# A nanobody against a RelE/ParE family toxin

A tryptophan, the only one in the chain, lay on a helix in the site examined here. The target was a RelE/ParE family toxin from an alphaproteobacterial type II toxin-antitoxin system, and the binder was a nanobody of 119 residues. All structures and outcomes were computed, with the predicted interface as the basis for comparison, and none was measured.

Target sequence: MPLEILRSPAAEADLFDIWAFIAEDSVSAADRHLRRLMEVLHTLAAAPAMGRERGELAPGLRSFPVGNYALYYRIEGNSLILVRALNAARQAEPDLFID

Starting nanobody: EVQLLESGGGLVQPGGSLRLSCAASGRTSSIISMAWFRQAPGKERELVSEIRYRGKTAYADSVKGRFTISRDNSKNTLYLQMNSLKPEDTAVYYCNAKGLETTGFEEYWGQGTLVTVSS

A model of the two together, with the target as the first chain:
Amino acid sequence: MPLEILRSPAAEADLFDIWAFIAEDSVSAADRHLRRLMEVLHTLAAAPAMGRERGELAPGLRSFPVGNYALYYRIEGNSLILVRALNAARQAEPDLFID
Amino acid sequence: EVQLLESGGGLVQPGGSLRLSCAASGRTSSIISMAWFRQAPGKERELVSEIRYRGKTAYADSVKGRFTISRDNSKNTLYLQMNSLKPEDTAVYYCNAKGLETTGFEEYWGQGTLVTVSS
């Protein structure tokens, strides 16, 4: 069975900000991109090892790229926890993953 | 889940005004944007106005300068102030919200409220 998906408050804010940024150009594109991000999350919940290990950023952290963004997540018990959703070009540092 | 309930529709003369309300309930913290759509007889549903996360607004060209969208976060209520109404504004007006749920990105719709502009 796929892991249960949970989202941290920071990840939810990231997703809202991604939507808002794209919506300045196109609401329909913003909708499609957010739907795509959620679809990838469901895929990761079924196969959580697909993401690259990012232990250098935080213990147990994994990342997976989606277009111009990267999903950062960890596994806790039977749950996949989305920790952050950040621009893929952004340099990731450990202080972004406190939670 | 989010539930939407419209009110404020009715019969009004050309040049008149109406204010529509849409009360949102449920998991309202998940809402990214809210909007008003309308559907006139024999036409497809069209966007009238939208208010987004962080407060940015947009309007269809046909209503710019006459309609104003606003949101009262303390009451979780969306408003549409409609001034200088014309017969072509006659339609069922629908409240719409977009939000993030556990299962994905979802859209929510109200039942609609009828606005008739007739002399």

Numbering ran sequentially along each chain, without an antibody scheme. In the starting model, the binder's first two recognition loops, CDR1 and CDR2, gathered around target Phe16 and Trp19. CDR3 covered target Leu15, Leu34 and Met38 and reached Arg7 and His42. Binder Arg54, Lys56 and Lys98 formed salt bridges with target Asp17, Glu24 and Asp31, respectively.

Each variant of the nanobody was made from, and compared with, the best design up to that point, called the template.

## Phe105→Leu

The first variant carried Phe105→Leu in CDR3, which improved predicted binding. The phenylalanine had rested against target Trp19, Asp31, Leu34 and Arg35, whereas leucine kept only Asp31 and Arg35. Elsewhere, binder Lys56 settled against target Glu24, and a backbone hydrogen bond to target His42 passed from binder Thr103 to Thr102. The smaller side chain may have let the loop seat more comfortably. This variant became the template.

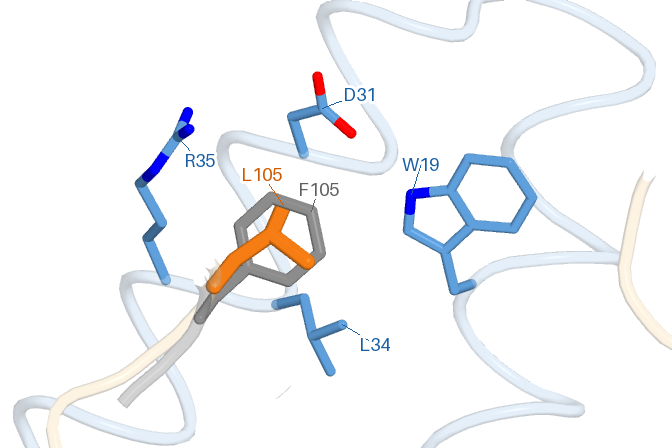
Phe105→Leu beside target Trp19, Asp31, Leu34 and Arg35, with the old side chain gray, the new one orange and target residues blue. Only one of the repeated predictions is pictured each time, with dashes for its possible hydrogen bonds; the discussion ignores those that don't recur across predictions.

## Gly104→Phe

Once Gly104→Phe was in CDR3, predicted affinity was lower. The ring only grazed target Met38, as the glycine had, and binder Thr102 lost its backbone hydrogen bond to target His42. Glycine permits backbone angles that other residues resist, so the mutation may have distorted the loop while gaining no packing. Gly104 was retained.

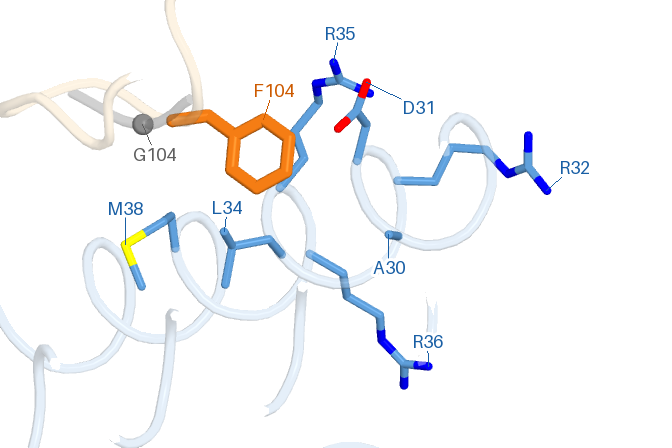
Gly104→Phe with the target helix bearing Asp31, Leu34, Arg35 and Met38.

## Ile31→Tyr, Ala58→Leu, Thr102→Ile and Thr103→Tyr

For Ile31→Tyr, Ala58→Leu, Thr102→Ile and Thr103→Tyr together, computed binding was stronger. In CDR3, Tyr103 lay against target His42, which threonine had scarcely reached, and Ile102 preserved the backbone hydrogen bond to that histidine. Position 31 in CDR1 still only brushed target Phe16, and position 58 in CDR2 still made no lasting contact.

A potentially repulsive approach between binder Arg27 and target Arg7 disappeared. So did the hydrogen bond from binder Arg52 to the backbone of target Ala23, and the packing of binder Lys56 against target Glu24. The gain could not be assigned to any one mutation, and all four passed into the template.

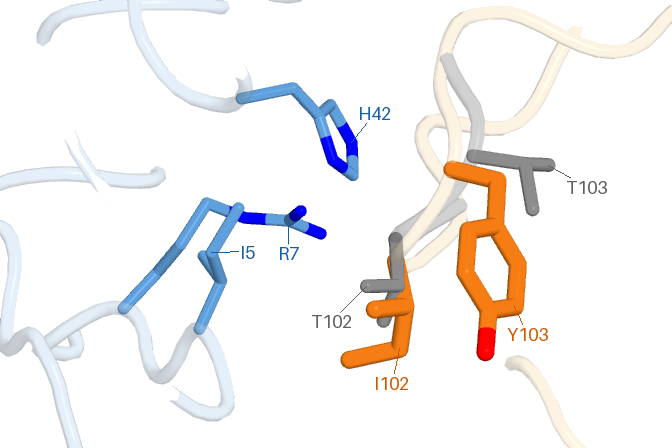
Thr102→Ile and Thr103→Tyr near target Ile5, Arg7 and His42.

## Arg52→Leu

Arg52→Leu in CDR2 weakened modelled binding. Both side chains leaned on target Trp19, so the contacts alone did not explain the loss. Arginine can lay its flat, positively charged guanidinium group over an aromatic ring, and leucine may have forfeited such a cation–π attraction. The template kept arginine.

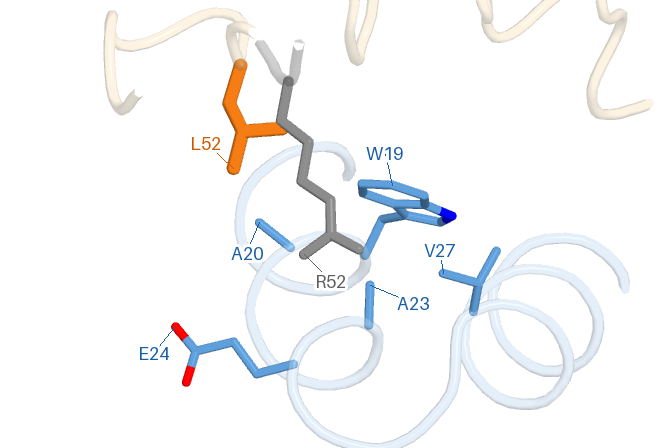
Arg52→Leu with target Trp19, Ala20, Ala23, Glu24 and Val27.

## Tyr103→Ser

In the prediction, the Tyr103→Ser variant looked neither better nor worse than the template. Serine gave up most of the contact between this CDR3 position and target His42, which suggested that the ring's packing had contributed little. Tyr103 stayed in place.

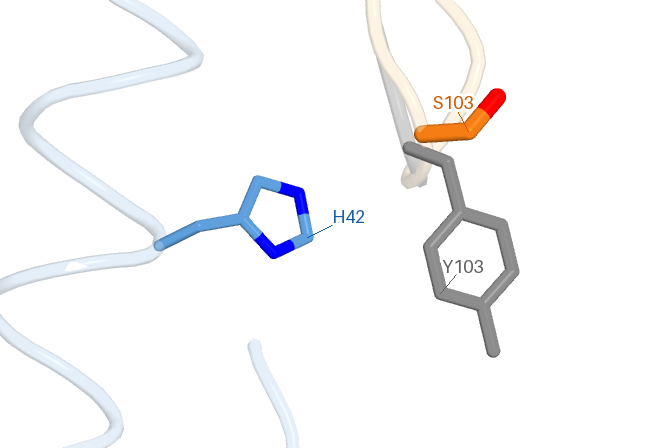
Tyr103→Ser beside target His42.

## Arg52→Lys

Introducing Arg52→Lys was predicted to make binding much weaker. Lysine kept both the positive charge and the contact with target Trp19, and even added one with Ala20, so no missing contact accounted for the result. Taken with the leucine variant, this suggested that the shape of the guanidinium group mattered, beyond charge or nonpolar bulk alone. The variant was discarded.

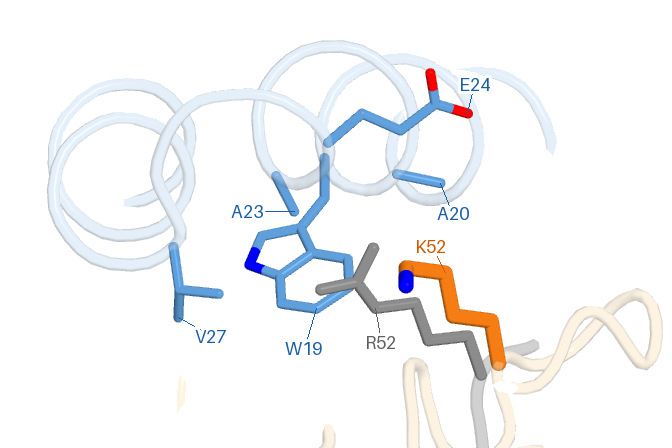
Arg52→Lys with target Trp19, Ala20 and their helical neighbours.

## Leu100→Lys

Next came Leu100→Lys in CDR3, which greatly worsened predicted binding. In the template, the leucine nestled among target Leu15, Phe16, Leu34 and Met38 and also touched Arg7, to which its backbone was hydrogen-bonded. The variant could not be placed reliably on the target, leaving its contacts unknown. The cost of burying a charge in a nonpolar patch was a plausible cause, and leucine was kept.

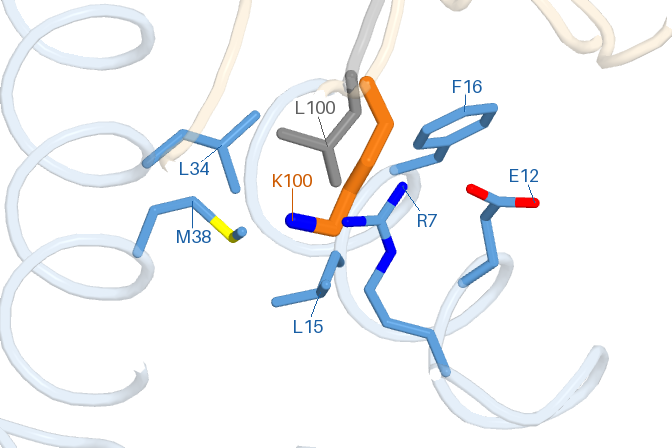
Leu100→Lys, laid onto the template's pose, among target Arg7, Leu15, Phe16, Leu34 and Met38.

## Tyr53→Ala

With Tyr53→Ala in CDR2, expected affinity fell. Alanine still reached target Phe16, but a methyl group offers far less surface than an aromatic ring, and the smaller area of contact probably explained the loss. The tyrosine remained.

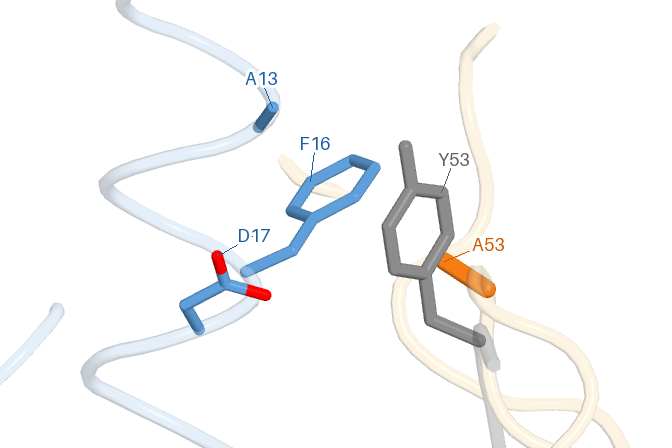
Tyr53→Ala beside target Ala13, Phe16 and Asp17.

## Leu100→Tyr

For Leu100→Tyr, computed binding was far weaker. Tyrosine held on to target Phe16, Leu34 and Met38 but no longer packed against Leu15 or Arg7. The backbone hydrogen bonds from binder positions 100 and 101 to target Arg7 were both lost as well. The longer, rigid ring apparently fitted the patch poorly and displaced the adjoining backbone. The template was unchanged.

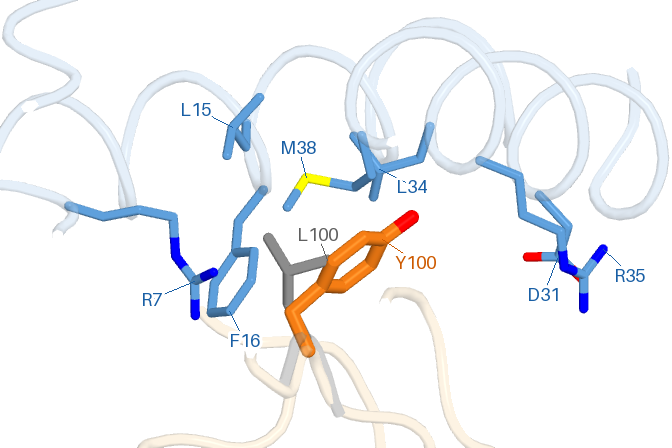
Leu100→Tyr among target Arg7, Leu15, Phe16, Leu34 and Met38.

## Glu50→Trp

Glu50→Trp in CDR2 sharply weakened predicted binding. The glutamate had made only glancing contact with target Trp19, and the new tryptophan found no steady partner, so direct contacts did not explain so large an effect. The bulky ring may have disturbed neighbouring binder residues. The mutation was not kept.

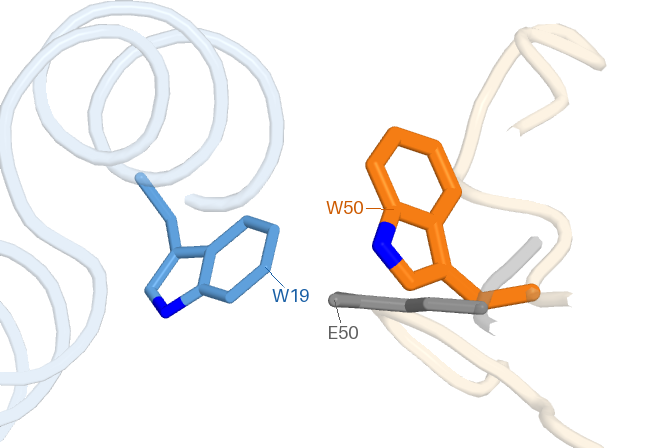
Binder Glu50→Trp shown with target Trp19.

## Ile32→Met, Leu100→Lys, Glu101→Asp and Leu105→Ile

The variant combining Ile32→Met, Leu100→Lys, Glu101→Asp and Leu105→Ile looked, by computation, like a far poorer binder than the template. Beforehand, Ile32 in CDR1 had spanned target Phe16 and Trp19. In CDR3, Leu100 had filled the nonpolar patch, the Glu101 backbone had bonded to target Arg7, and Leu105 had met target Asp31 and Arg35.

No dependable arrangement of the new complex emerged. Leu100→Lys had done the same on its own and may have sufficed here, so the other three mutations could not be judged. None was carried forward.

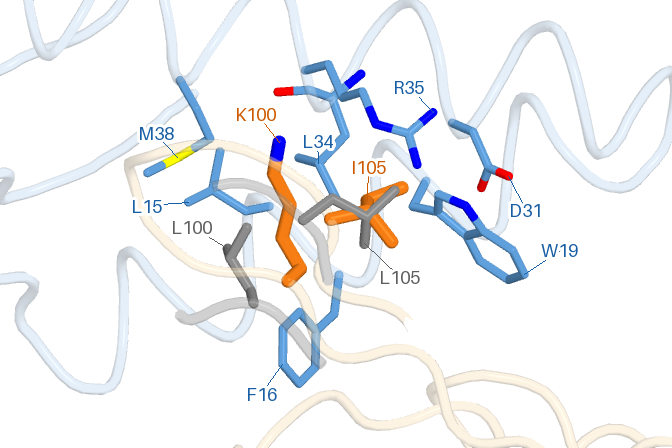
Leu100→Lys and Leu105→Ile, superimposed on the template's pose, with target Phe16, Trp19, Asp31, Leu34, Arg35 and Met38.

## Ile102→Ser

Adding Ile102→Ser to CDR3 made no appreciable difference to predicted binding. The backbone hydrogen bond to target His42 gave way to faint contacts with Arg7, Met38 and His42. Neither that bond nor the isoleucine side chain seemed essential, which also cautioned against blaming the Gly104→Phe result on the bond alone. The template kept Ile102.

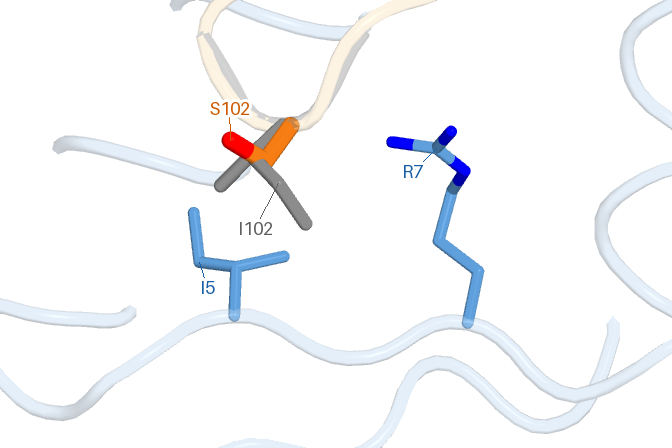
Ile102→Ser near target Ile5 and Arg7.

## Ile102→Tyr

The same position then received Ile102→Tyr, which improved modelled binding. Tyrosine preserved the backbone hydrogen bond to target His42, packed against Ile5 and His42, and formed a new hydrogen bond to the backbone of Ile5. A long ring with a polar tip appeared well suited to linking the target's helix and its strand, a span that threonine, isoleucine and serine had not covered. This variant became the template.

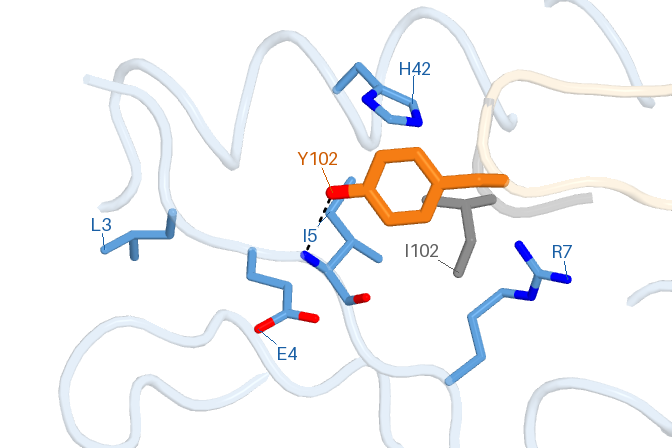
Ile102→Tyr with target Leu3, Glu4, Ile5, Arg7 and His42.

## Arg52→Phe, Leu100→Val, Tyr103→Asn and Leu105→Gly

Once Arg52→Phe, Leu100→Val, Tyr103→Asn and Leu105→Gly were in the sequence, predicted affinity was much lower, and the binder's position became uncertain. The replaced residues had engaged target Trp19, the nonpolar patch, His42, and Asp31 with Arg35, respectively. Shrinking three CDR3 side chains while removing the CDR2 arginine probably withdrew too much support, although the individual effects could not be separated. The variant was set aside.

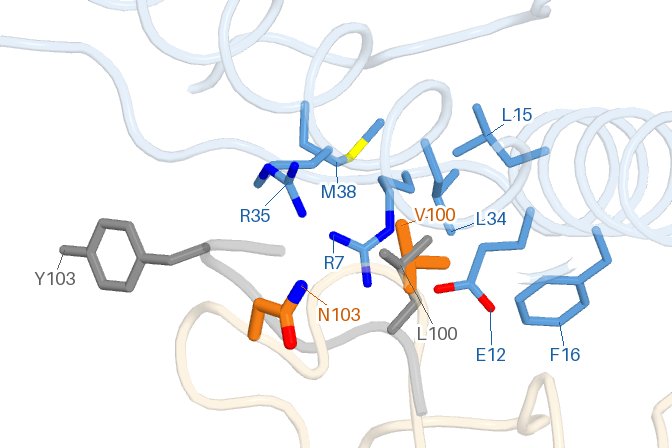
Leu100→Val and Tyr103→Asn with target Arg7, Leu15, Phe16, Leu34 and Met38.

## Lys98→Arg

For Lys98→Arg in CDR3, computed binding held steady. Arginine maintained the salt bridge to target Asp31 and added contact with Trp19, without evident benefit. Either positive residue seemed to serve, and the template retained lysine.

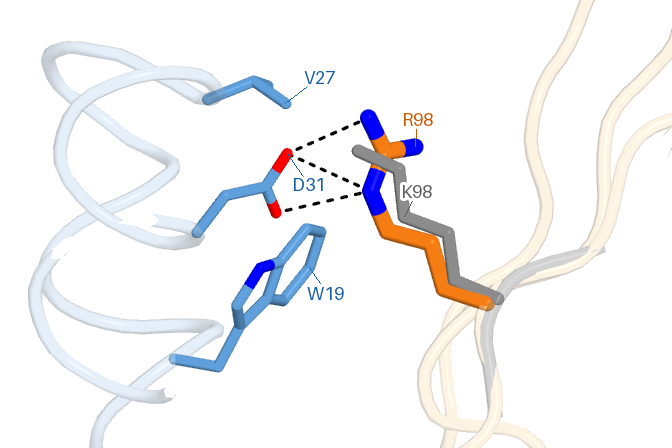
Lys98→Arg beside target Trp19, Val27 and Asp31.

## Arg54→Leu

Arg54→Leu in CDR2 left predicted binding essentially unchanged, although the salt bridge to target Asp17 dwindled to a slight touch. Ion pairs at a protein surface often yield little, because their attraction is offset by the cost of shedding water, and that may have applied here. Arg54 stayed.

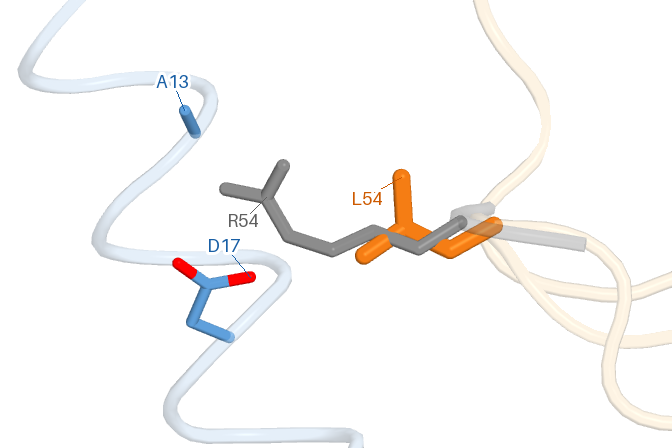
Arg54→Leu near target Ala13 and Asp17.

## The resulting design

The best design overall was the template established by Ile102→Tyr. It differed from the starting nanobody by Ile31→Tyr, Ala58→Leu, Thr102→Tyr, Thr103→Tyr and Phe105→Leu. Its predicted binding was far better than at the start, and its interface was modelled with confidence.

Final sequence: EVQLLESGGGLVQPGGSLRLSCAASGRTSSYISMAWFRQAPGKERELVSEIRYRGKTLYADSVKGRFTISRDNSKNTLYLQMNSLKPEDTAVYYCNAKGLEYYGLEEYWGQGTLVTVSS

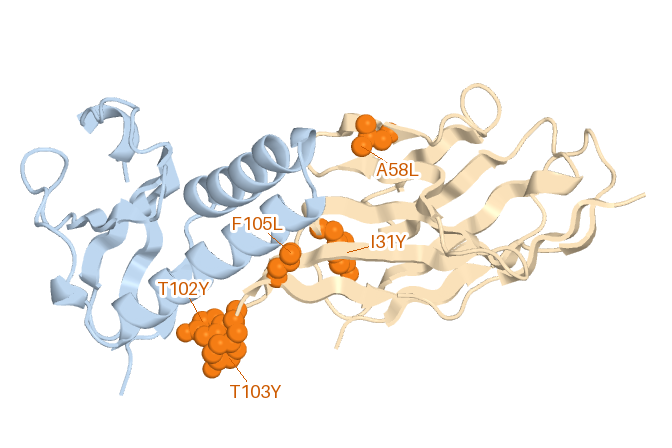
The whole final complex, with the target pale blue, the binder pale orange and side chains that differ from the start as orange spheres.

## What the target asked of a binder

The predictions favored leucine at binder position 100, fitted among target Leu15, Phe16, Leu34 and Met38, with the adjoining backbone bonded to Arg7. In CDR2 they favored arginine at 52 against target Trp19 and an aromatic ring at 53 against Phe16. In the rest of CDR3, they preferred tyrosine at 102, reaching from target His42 to Ile5, and leucine over phenylalanine at 105.

Other binder positions were more forgiving: 98 accepted either lysine or arginine opposite target Asp31, 103 could lose its ring, and 54 its salt bridge. The changes to avoid, by these predictions, were lysine or tyrosine at 100, leucine or lysine at 52, truncation at 53, and large aromatic residues in place of Glu50 or Gly104, even though those two scarcely touched the target.